# Side-chain substitutions at the interface of a nanobody and a rhodanese domain

The starting design was a 124-residue nanobody (VHH) set against a largely helical surface of its target, a rhodanese domain-containing protein from Saprospirales. All structures and outcomes described here came from computation rather than experiment.

Target sequence: MWTKDIKNVRAGTLIDVRYREEFDQCNVPGSVNIPWDLHLYYLDELMEYPKPLVFFCEEGYRSGLVALSLQTLGFEEVYNGGCWLDVLNELEADVLTAA

Starting binder sequence: QVQLVESGGGLVQPGGSLRLSCVASGFTLSTDSPQVLGWFRQAPGKEREGLSLINLGGDSGTSYSDSVKGRFTISRDNAKNTVYLQMNSLKPEDTAVYYCVALLSLRGEVGRYWGQGTQVTVSS

Backbone model:
Amino acid sequence: MWTKDIKNVRAGTLIDVRYREEFDQCNVPGSVNIPWDLHLYYLDELMEYPKPLVFFCEEGYRSGLVALSLQTLGFEEVYNGGCWLDVLNELEADVLTAA
Amino acid sequence: QVQLVESGGGLVQPGGSLRLSCVASGFTLSTDSPQVLGWFRQAPGKEREGLSLINLGGDSGTSYSDSVKGRFTISRDNAKNTVYLQMNSLKPEDTAVYYCVALLSLRGEVGRYWGQGTQVTVSS
């Protein structure tokens, strides 16, 4: 069962699974772009990135599939972050409200 | 009602070959939607082990575990709604129940679906 977990966005690696043209237009600063339909080519890289791995996309469906694929392969600390705008807002809210 | 039905298992001698088939129903294999299919196995007393995945979207990426790379090949035939696992150079260690898996986005949710499995036995 996949659970959205936006609280992990400050640790580990942020991965945007949208297509490259979507990523290039607007994205979460500091995130890595690995398009969802290419993720199986990047398994070695995904194993090496600092954990947790938080995947996100436009609506959470593509990132949910990628997260489930990695979990099914035995990856730990893999999360579906859902919509990239929600991830961005969480990061900005923490910076703006730190007091 | 997603269903996956595996076939093609059986008894084979070391060094032999088998081709497993996984026929899908309840959804259509497509390049237009998020779908990953693949093969896992479980030997007696061991955890289920991933063997190969195929991404049906976009450019159709594939992956293989180190234990089967070079010996096993995943493929698909969308017209027959079927994914295959060609297994060559079989070893006694390959003895297991082999399962097909589908990872699908349906009705706004991502789900994992398993077949019932087919037995492969590699023995002299």
């Amino acid at each position: 069962m996949w659970t959205k977990d936006i609280k992990n966005v400050r640790a580990g690696t942020l991965i945007d699974v949208r297509y490259r043209e979507e990523f290039d237009q607007c994205n979460v600063p500091g995130s890595v772009n690995i398009p969802w339909d290419l993720h199986l080519y990047y398994l070695d890289e995904l194993m090496e990135y600092p954990k947790p791995l938080v995947f996100f996309c436009e609506e959470g469906y593509r990132s949910g599939l990628v997260a489930l694929s990695l979990q099914t392969l035995g990856f730990e600390e893999v999360y579906n972050g859902g919509c990239w705008l929600d991830v961005l807002n969480e990061l900005e809210a923490d910076v703006l409200t730190a007091a | 009602q997603v269903q996956l039905v595996e076939s093609g298992g059986g008894l084979v001698q070391p060094g032999g070959s088998l081709r497993l088939s996984c026929v899908a129903s309840g959804f259509t294999l497509s390049t237009d939607s998020p779908q990953v299919l693949g093969w896992f196995r479980q030997a007696p007393g061991k955890e289920r082990e991933g063997l190969s995945l195929i991404n049906l979207g976009g450019d159709s990426g594939t992956s293989y575990s180190d234990s089967v790379k070079g010996r096993f090949t995943i493929s698909r035939d969308n017209a027959k709604n079927t994914v295959y696992l060609q297994m060559n150079s079989l070893k006694p260690e390959d003895t297991a129940v082999y399962y097909c898996v589908a990872l699908l986005s349906l009705r706004g949710e991502v789900g994992r679906y398993w077949g019932q499995g087919t037995q492969v036995t590699v023995s002299s």

Residues are numbered sequentially along each chain, not by an antibody scheme.

The binder covered two stretches of the target. Along the first, Pro34 of CDR1 rested on target Trp36, and Asn55 of CDR2 hydrogen-bonded to the backbone of target Trp36 and Asp37. Binder Leu53 and Ser63 both lay against target Leu40.

The second stretch was a leucine-rich helix running from target Tyr61 to Leu73. Val36 of CDR1 met target Leu65, while Leu103, Val110 and Arg112 of CDR3 gathered around target Leu68. The binder's framework residues Phe40 and Trp114 contacted target Thr72.

## CDR2 and the surface around target Leu40

The first mutant combined Asn55His and Gly61Leu, both in CDR2. Within the binder, these changes greatly decreased predicted affinity for the target. Asn55 had bonded to the target backbone, whereas Gly61 had only grazed target Asp37, Leu40 and Tyr41. The mutant could not be placed reliably, so its contacts were unknown. The larger side chains may have crowded the loop away from the target, but their effects could not be separated.

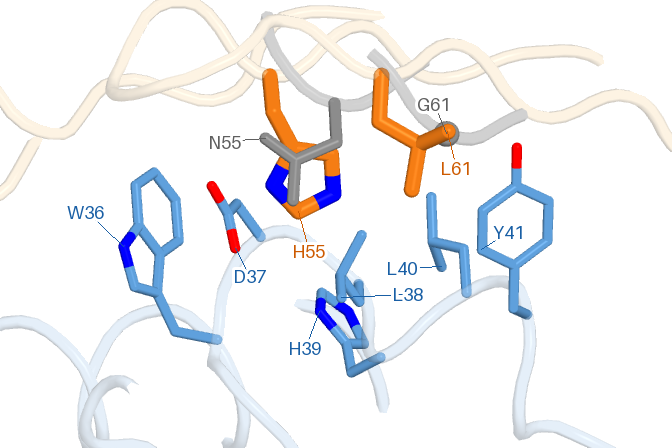
Binder substitutions Asn55His and Gly61Leu beside target Trp36 through Tyr41, with old side chains in gray, new ones in orange and target residues in blue. Dashes in these pictures mark polar contacts in a single prediction; the text counts only contacts that most of the models share.

With Leu53Val, also in CDR2, the binder was expected to bind far less avidly than the starting design. Leu53 had bridged target Leu40 and Leu73, linking the two stretches of the site, and the valine mutant gave no dependable complex. Valine is hydrophobic too, but it is shorter and branches nearer the backbone, so it probably lacked the necessary reach.

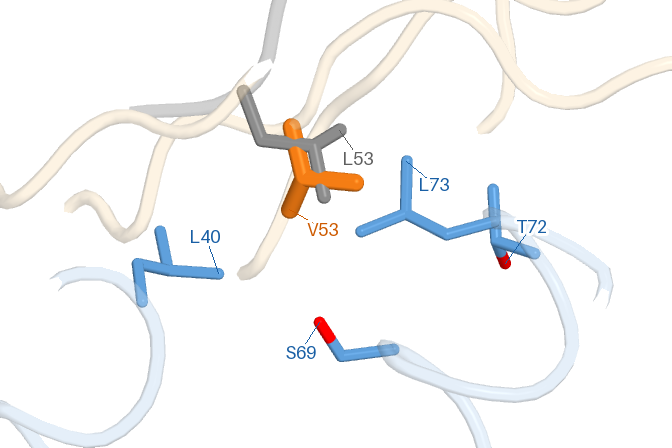
Binder Leu53Val with target Leu40, Ser69, Thr72 and Leu73.

## CDR3 along the target helix

The next mutant carried Val110Phe and Arg112Tyr in CDR3. Its affinity was estimated to be much lower than that of the starting design, still the best design so far. Val110 had nestled among target Tyr61, Gly64, Leu65 and Leu68, while Arg112 had lain across target Leu68 and Thr72 and hydrogen-bonded to the threonine. The mutant's binding mode was uncertain. An oversized ring at position 110, loss of the arginine's bond, or both could have been responsible.

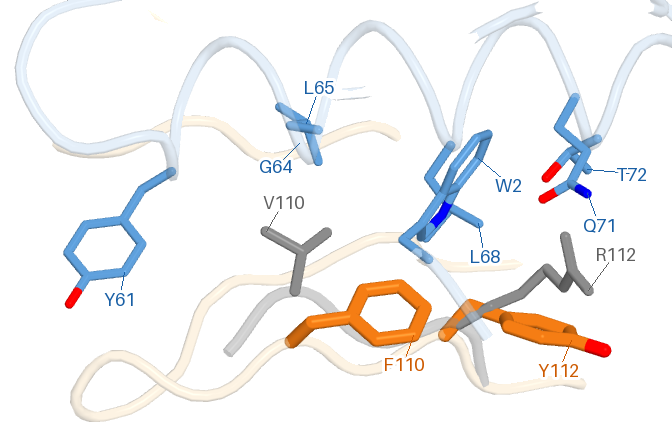
Binder Val110Phe and Arg112Tyr laid onto the earlier design's pose, near target Tyr61, Gly64, Leu65, Leu68 and Thr72.

For Gly111Trp in CDR3, computed binding held about steady. The glycine had made marginal contact with target Leu68. The tryptophan instead leaned on target Met1, as did binder Glu109. Chain ends are often mobile, which may explain why these added contacts brought no clear benefit. The substitution was not carried forward.

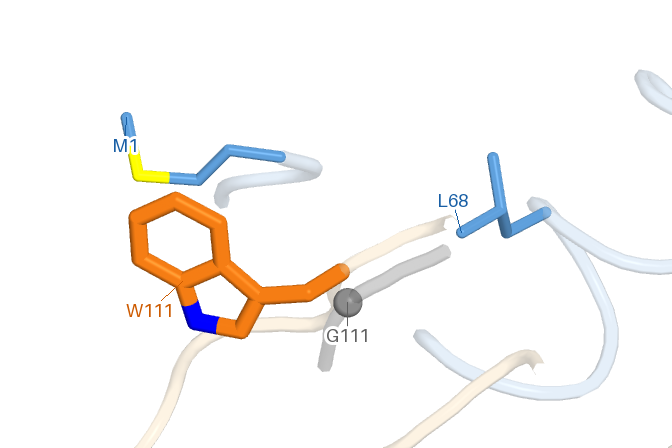
Binder Gly111Trp with target Met1 and Leu68.

As a result of Gly108Ile and Val110Ser, both in CDR3, much of the predicted affinity was lost. Gly108 had only brushed target Tyr61, whereas Val110 had fitted closely against the helix. No trustworthy arrangement emerged for the mutant. A small, polar serine would be expected to cover that nonpolar patch poorly, although isoleucine might also have distorted the loop.

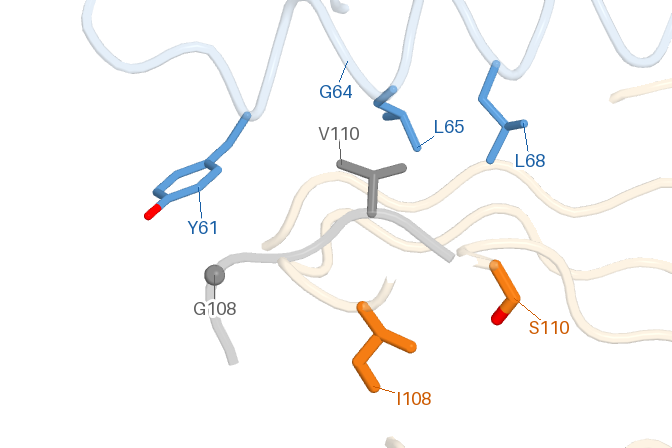
Binder Gly108Ile and Val110Ser superimposed on the earlier design's pose, beside target Tyr61, Gly64, Leu65 and Leu68.

## Loop contacts from target Asp37 to Thr72

Val36Ile in CDR1 was assessed together with Gly61Ser in CDR2, and the binder was predicted to outperform the starting design by a wide margin. Ile36 kept the valine's contact with target Leu65. Where glycine had scarcely reached the target, Ser61 formed a backbone-to-backbone hydrogen bond with target Asp37, bonded through its side chain to the backbone of Asp37 and Leu40, and settled against Leu38, Leu40 and Tyr41. Binder Asn55 also gained a hydrogen bond to target His39.

A serine hydroxyl can satisfy exposed backbone groups while taking up little room. The new contacts thus pointed toward position 61, but neither substitution was tested alone, and the gain belonged to the pair. Both were carried forward in the new best design so far.

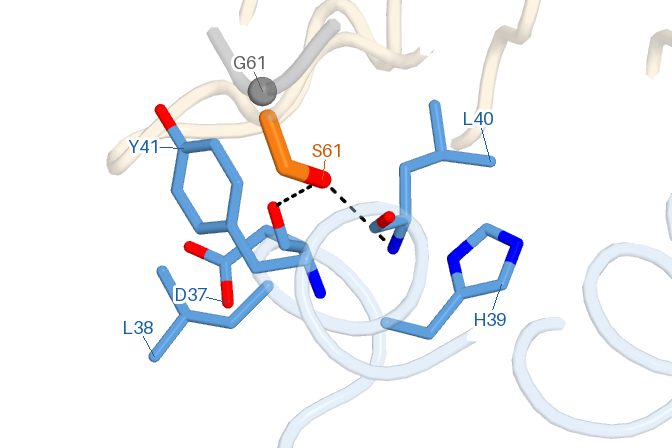
Binder Gly61Ser with target Asp37, Leu38, His39, Leu40 and Tyr41.

Within this binder, Ser61Val in CDR2 and Arg112Phe in CDR3 sharply decreased the modelled affinity. The mutant's position on the target was unresolved. Valine could not reproduce the hydroxyl's bonds to the target backbone, nor could phenylalanine replace the arginine's bond to target Thr72. Either loss might have contributed.

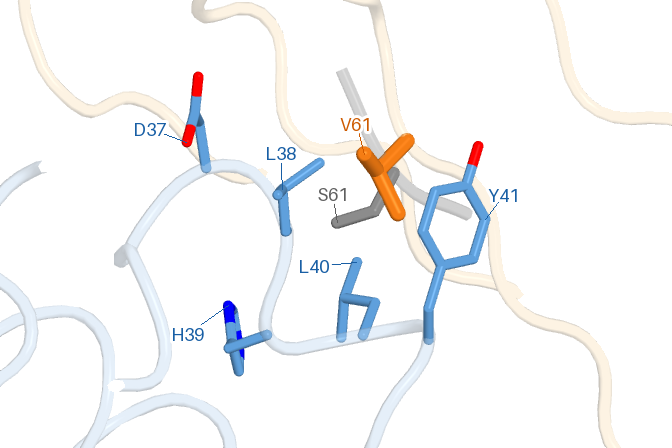
Binder Ser61Val laid onto the earlier design's pose, alongside target Asp37 through Tyr41.

With Ser61Tyr in CDR2 and Val110Gln in CDR3, the binder was expected to bind less avidly than the best design so far. Tyr61 lay against target Asp37 and Leu38 without the serine's hydrogen bonds, and binder Asn55 lost its bonds to target His39 and the backbone of Trp36. Val110 had by now been contacting target Trp2, Gly64, Leu65 and Leu68; glutamine kept Trp2 and Gly64 but gave up the leucines. Polar and hydrophobic contacts had both suffered, so the decline could not be assigned to one substitution.

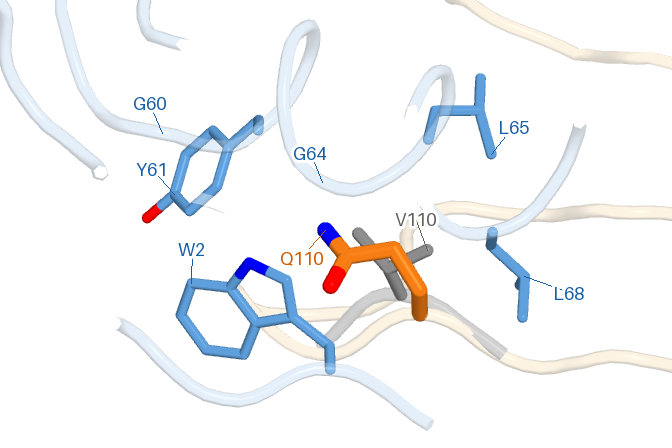
Binder Val110Gln with target Trp2, Tyr61, Gly64, Leu65 and Leu68.

The affinity of the CDR2 mutant Gly57Leu was estimated to be lower than that of the best design so far. Leucine made fuller contact with target Trp36 and Asp37 than glycine had. However, binder Asn55 lost its bond to target His39, and binder Ser61 lost contact with target Leu38. The added bulk may have shifted the loop, gaining contact at one position at the expense of its neighbors.

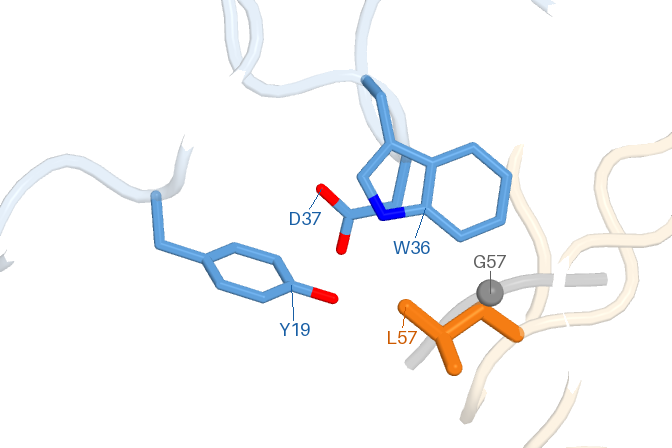
Binder Gly57Leu with target Tyr19, Trp36 and Asp37.

For Arg112Tyr alone in CDR3, predicted binding was far lower. No reliable complex was obtained, and this substitution was evidently enough to cause a large loss without its earlier partner, Val110Phe. Arginine probably suited the site because its flexible hydrocarbon stem could lie along target Leu68 and Thr72 while the residue also hydrogen-bonded to Thr72. A rigid aromatic ring would struggle to do both.

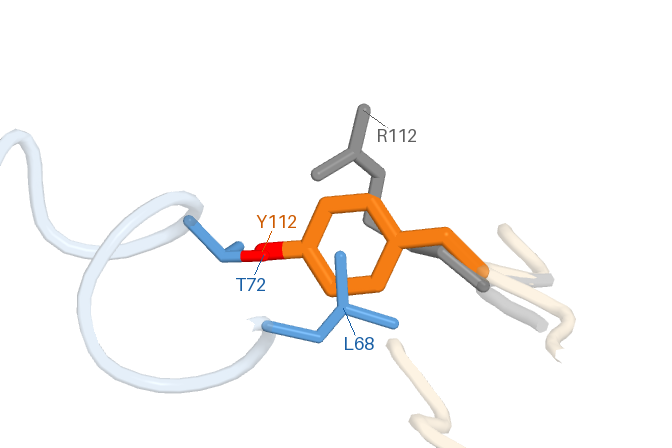
Binder Arg112Tyr superimposed on the earlier design's pose, with target Leu68 and Thr72.

As a result of Gly108Tyr and Arg112Val in CDR3, a great deal of computed affinity was lost. Gly108 had sat at the fringe of the site, near target Met1, Trp2 and Tyr61, and the mutant could not be positioned with any certainty. Valine lacks the length and polarity that arginine had offered target Thr72. That explanation agreed with the other results at position 112, though a cost from Tyr108 could not be excluded.

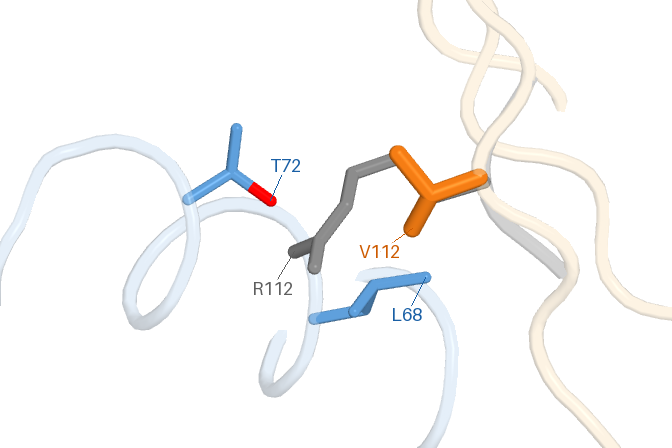
Binder Arg112Val laid onto the earlier design's pose, with target Leu68 and Thr72.

When Ile36Tyr in CDR1 was assessed, the binder was predicted to underperform the best design so far by a large margin. Isoleucine, like valine before it, had rested against target Leu65, but the tyrosine mutant had no well-defined binding mode. The space that accommodated those compact aliphatic residues was probably too tight or too nonpolar for a phenol ring.

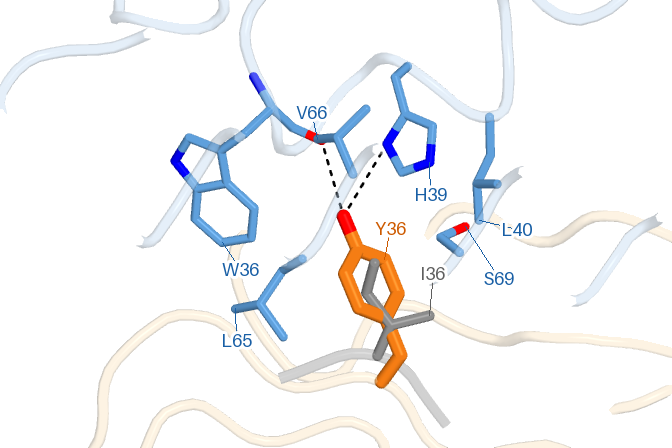
Binder Ile36Tyr with target Trp36, His39, Leu40, Leu65, Val66 and Ser69.

## The target's amino terminus and the Trp36 region

Within the binder's CDR3, the Glu109Gln change decreased predicted affinity. Both residues made only glancing contact with target Trp2, although in CDR2 the bond from Asn55 to target His39 disappeared. The substitution removed a negative charge with little change in shape, so electrostatics may have played a part. The local contacts did not explain the result.

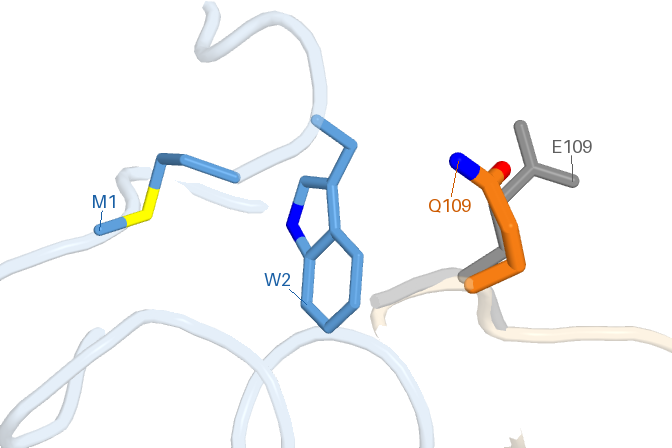
Binder Glu109Gln with target Met1 and Trp2.

With Asn55Ser in CDR2, the binder was expected to bind more avidly than the best design so far. Asparagine had contacted target Trp36 and Asp37 and hydrogen-bonded to His39 and the backbone of Trp36. Serine instead lay against target Asp37 and bonded to its backbone, while the backbone of binder Gly58 gained a bond to the same aspartate.

The shorter side chain may have let the loop close more snugly around target Asp37. The bond to target His39, lost in several lower-ranked mutants, was apparently not essential in itself. Ser55 joined Ile36 and Ser61 in the best design so far.

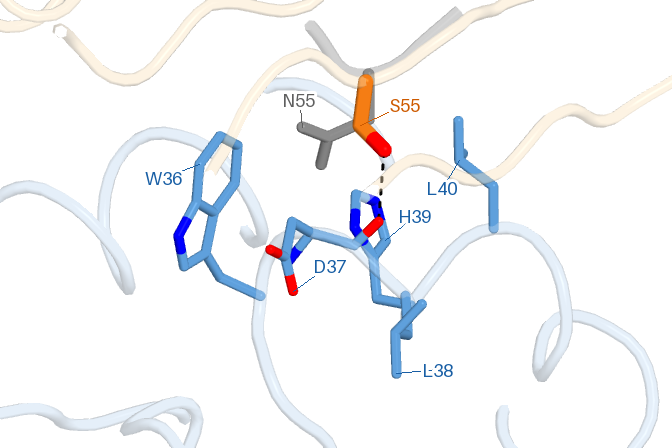
Binder Asn55Ser with target Trp36, Asp37, Leu38, His39 and Leu40.

## Around target Tyr61, Leu65 and Tyr41

The affinity of the CDR3 mutant Ser105Tyr was estimated to be close to that of the best design so far. Serine had skimmed target Tyr61 and Leu65, whereas tyrosine pressed against Tyr61. Any benefit from that contact may have been offset by the cost of immobilizing a larger side chain. Ser105 was retained.

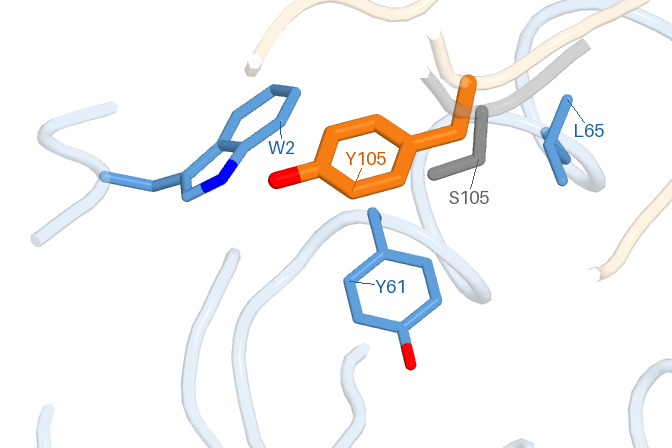
Binder Ser105Tyr with target Trp2, Tyr61 and Leu65.

For Thr62Val in CDR2, modelled binding was essentially steady. These similarly shaped residues both lay at the limit of contact with target Leu40 and Tyr41, suggesting that the hydroxyl contributed little. Binder Glu109 picked up a contact with target Met1, again without evident benefit, and Thr62 was kept.

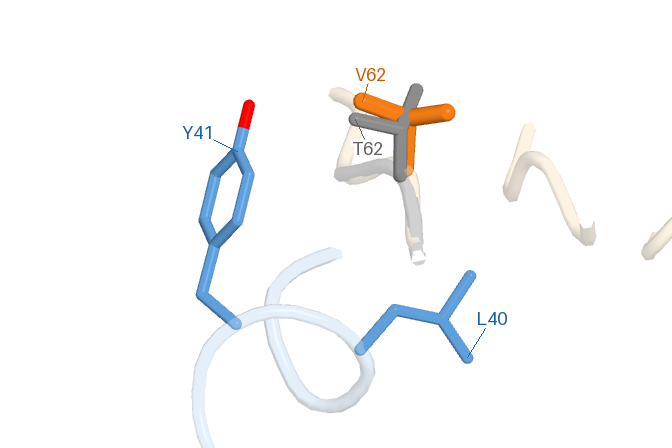
Binder Thr62Val with target Leu40 and Tyr41.

As a result of Leu104Gln in CDR3, affinity was predicted to fall. Leucine and glutamine each had only faint contact with target Leu65, so the interface offered no direct explanation. Leu104 may instead have supported the shape of CDR3, helping to hold neighboring Leu103 against the target helix.

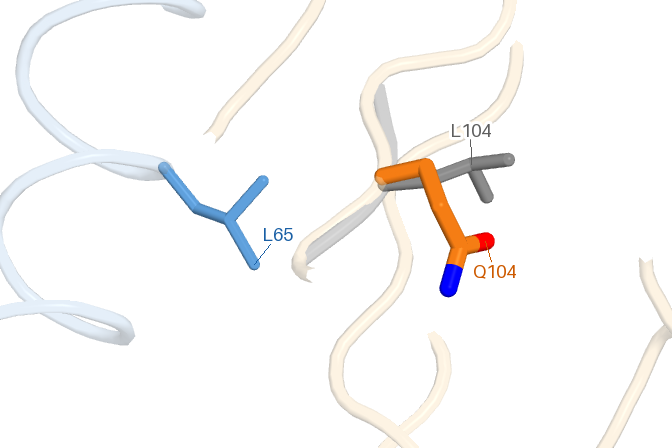
Binder Leu104Gln with target Leu65.

When Gly108Thr in CDR3 was assessed, the binder was predicted to perform much like the best design so far. Glycine had lightly touched target Tyr61, and threonine made similarly slight contact with target Trp2 and Tyr61. Position 108 therefore did not seem to require glycine, although its tolerance of the larger isoleucine and tyrosine remained unknown. The substitution was not adopted.

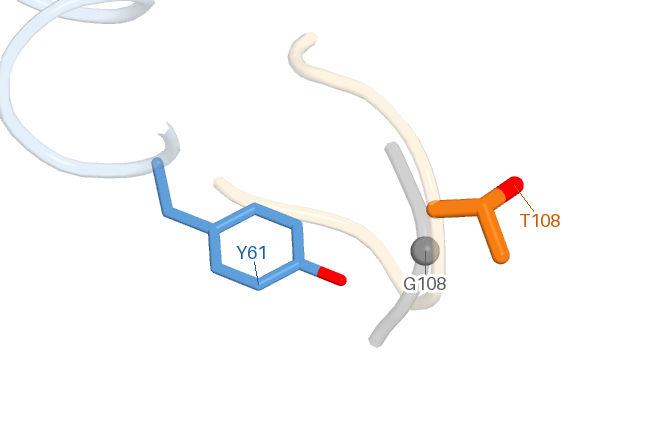
Binder Gly108Thr with target Tyr61.

Within the binder, Thr62Leu in CDR2 combined with Leu104Tyr in CDR3 decreased computed affinity. Position 62 still only grazed target Leu40 and Tyr41, as position 104 did target Leu65, leaving the decline unexplained by contacts. The result was consistent with a structural role for Leu104, but the paired substitutions could not establish it.

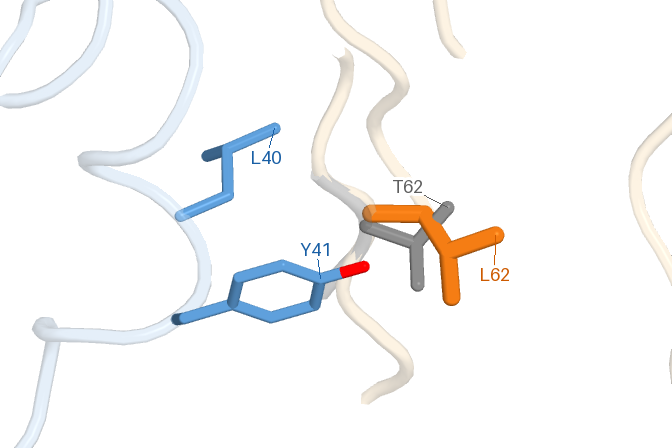
Binder Thr62Leu with target Leu40 and Tyr41.

## The interface as a whole

The best design overall contained Val36Ile, Asn55Ser and Gly61Ser, and its predicted binding ranked far above that of the starting design.

Final binder sequence: QVQLVESGGGLVQPGGSLRLSCVASGFTLSTDSPQILGWFRQAPGKEREGLSLISLGGDSSTSYSDSVKGRFTISRDNAKNTVYLQMNSLKPEDTAVYYCVALLSLRGEVGRYWGQGTQVTVSS

Its interface was modelled with confidence. Target Asp37 lay at the center of a hydrogen-bond network involving binder Ser55, Gly58, Asp59 and Ser61, and the backbone of Gly58 also bonded to target Tyr19. Binder Ile36 contacted both target Trp36 and Leu65, while CDR3 and the framework kept their original contacts along the helix.

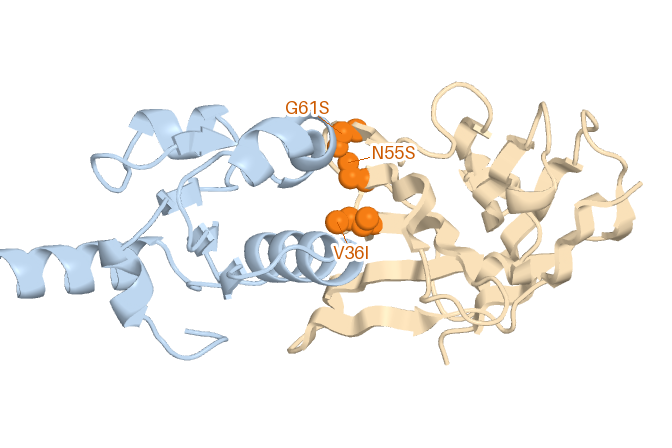
The whole final complex, with the target in pale blue, the binder in pale orange and the side chains introduced by Val36Ile, Asn55Ser and Gly61Ser as orange spheres.

Around target Asp37, the predictions favored a CDR2 with small side chains: serines at binder positions 55 and 61 to bond with the target backbone, and glycine at 57. Against the target's leucines, they favored aliphatic binder residues of matching size, with leucine at 53, isoleucine at 36 and valine at 110. The preferences for Ser61, Val110 and isoleucine over valine at 36 rested on paired substitutions. Arginine was favored at binder position 112, where it combined nonpolar contact with a hydrogen bond to target Thr72. Binder Pro34, Phe40, Asp59, Ser63, Leu103 and Trp114 also formed part of the interface but were never varied.

The predictions argued against shortening binder Leu53, placing tyrosine at 36 or 112, adding a leucine's bulk at 57, or replacing Leu104 or Glu109 with glutamine. Extra contact at the rim, from aromatic residues at binder positions 105 or 111, brought no clear gain. The favored binder paired small hydrogen-bonding residues along the target's exposed backbone with closely fitted hydrophobic side chains along its leucine-rich helix.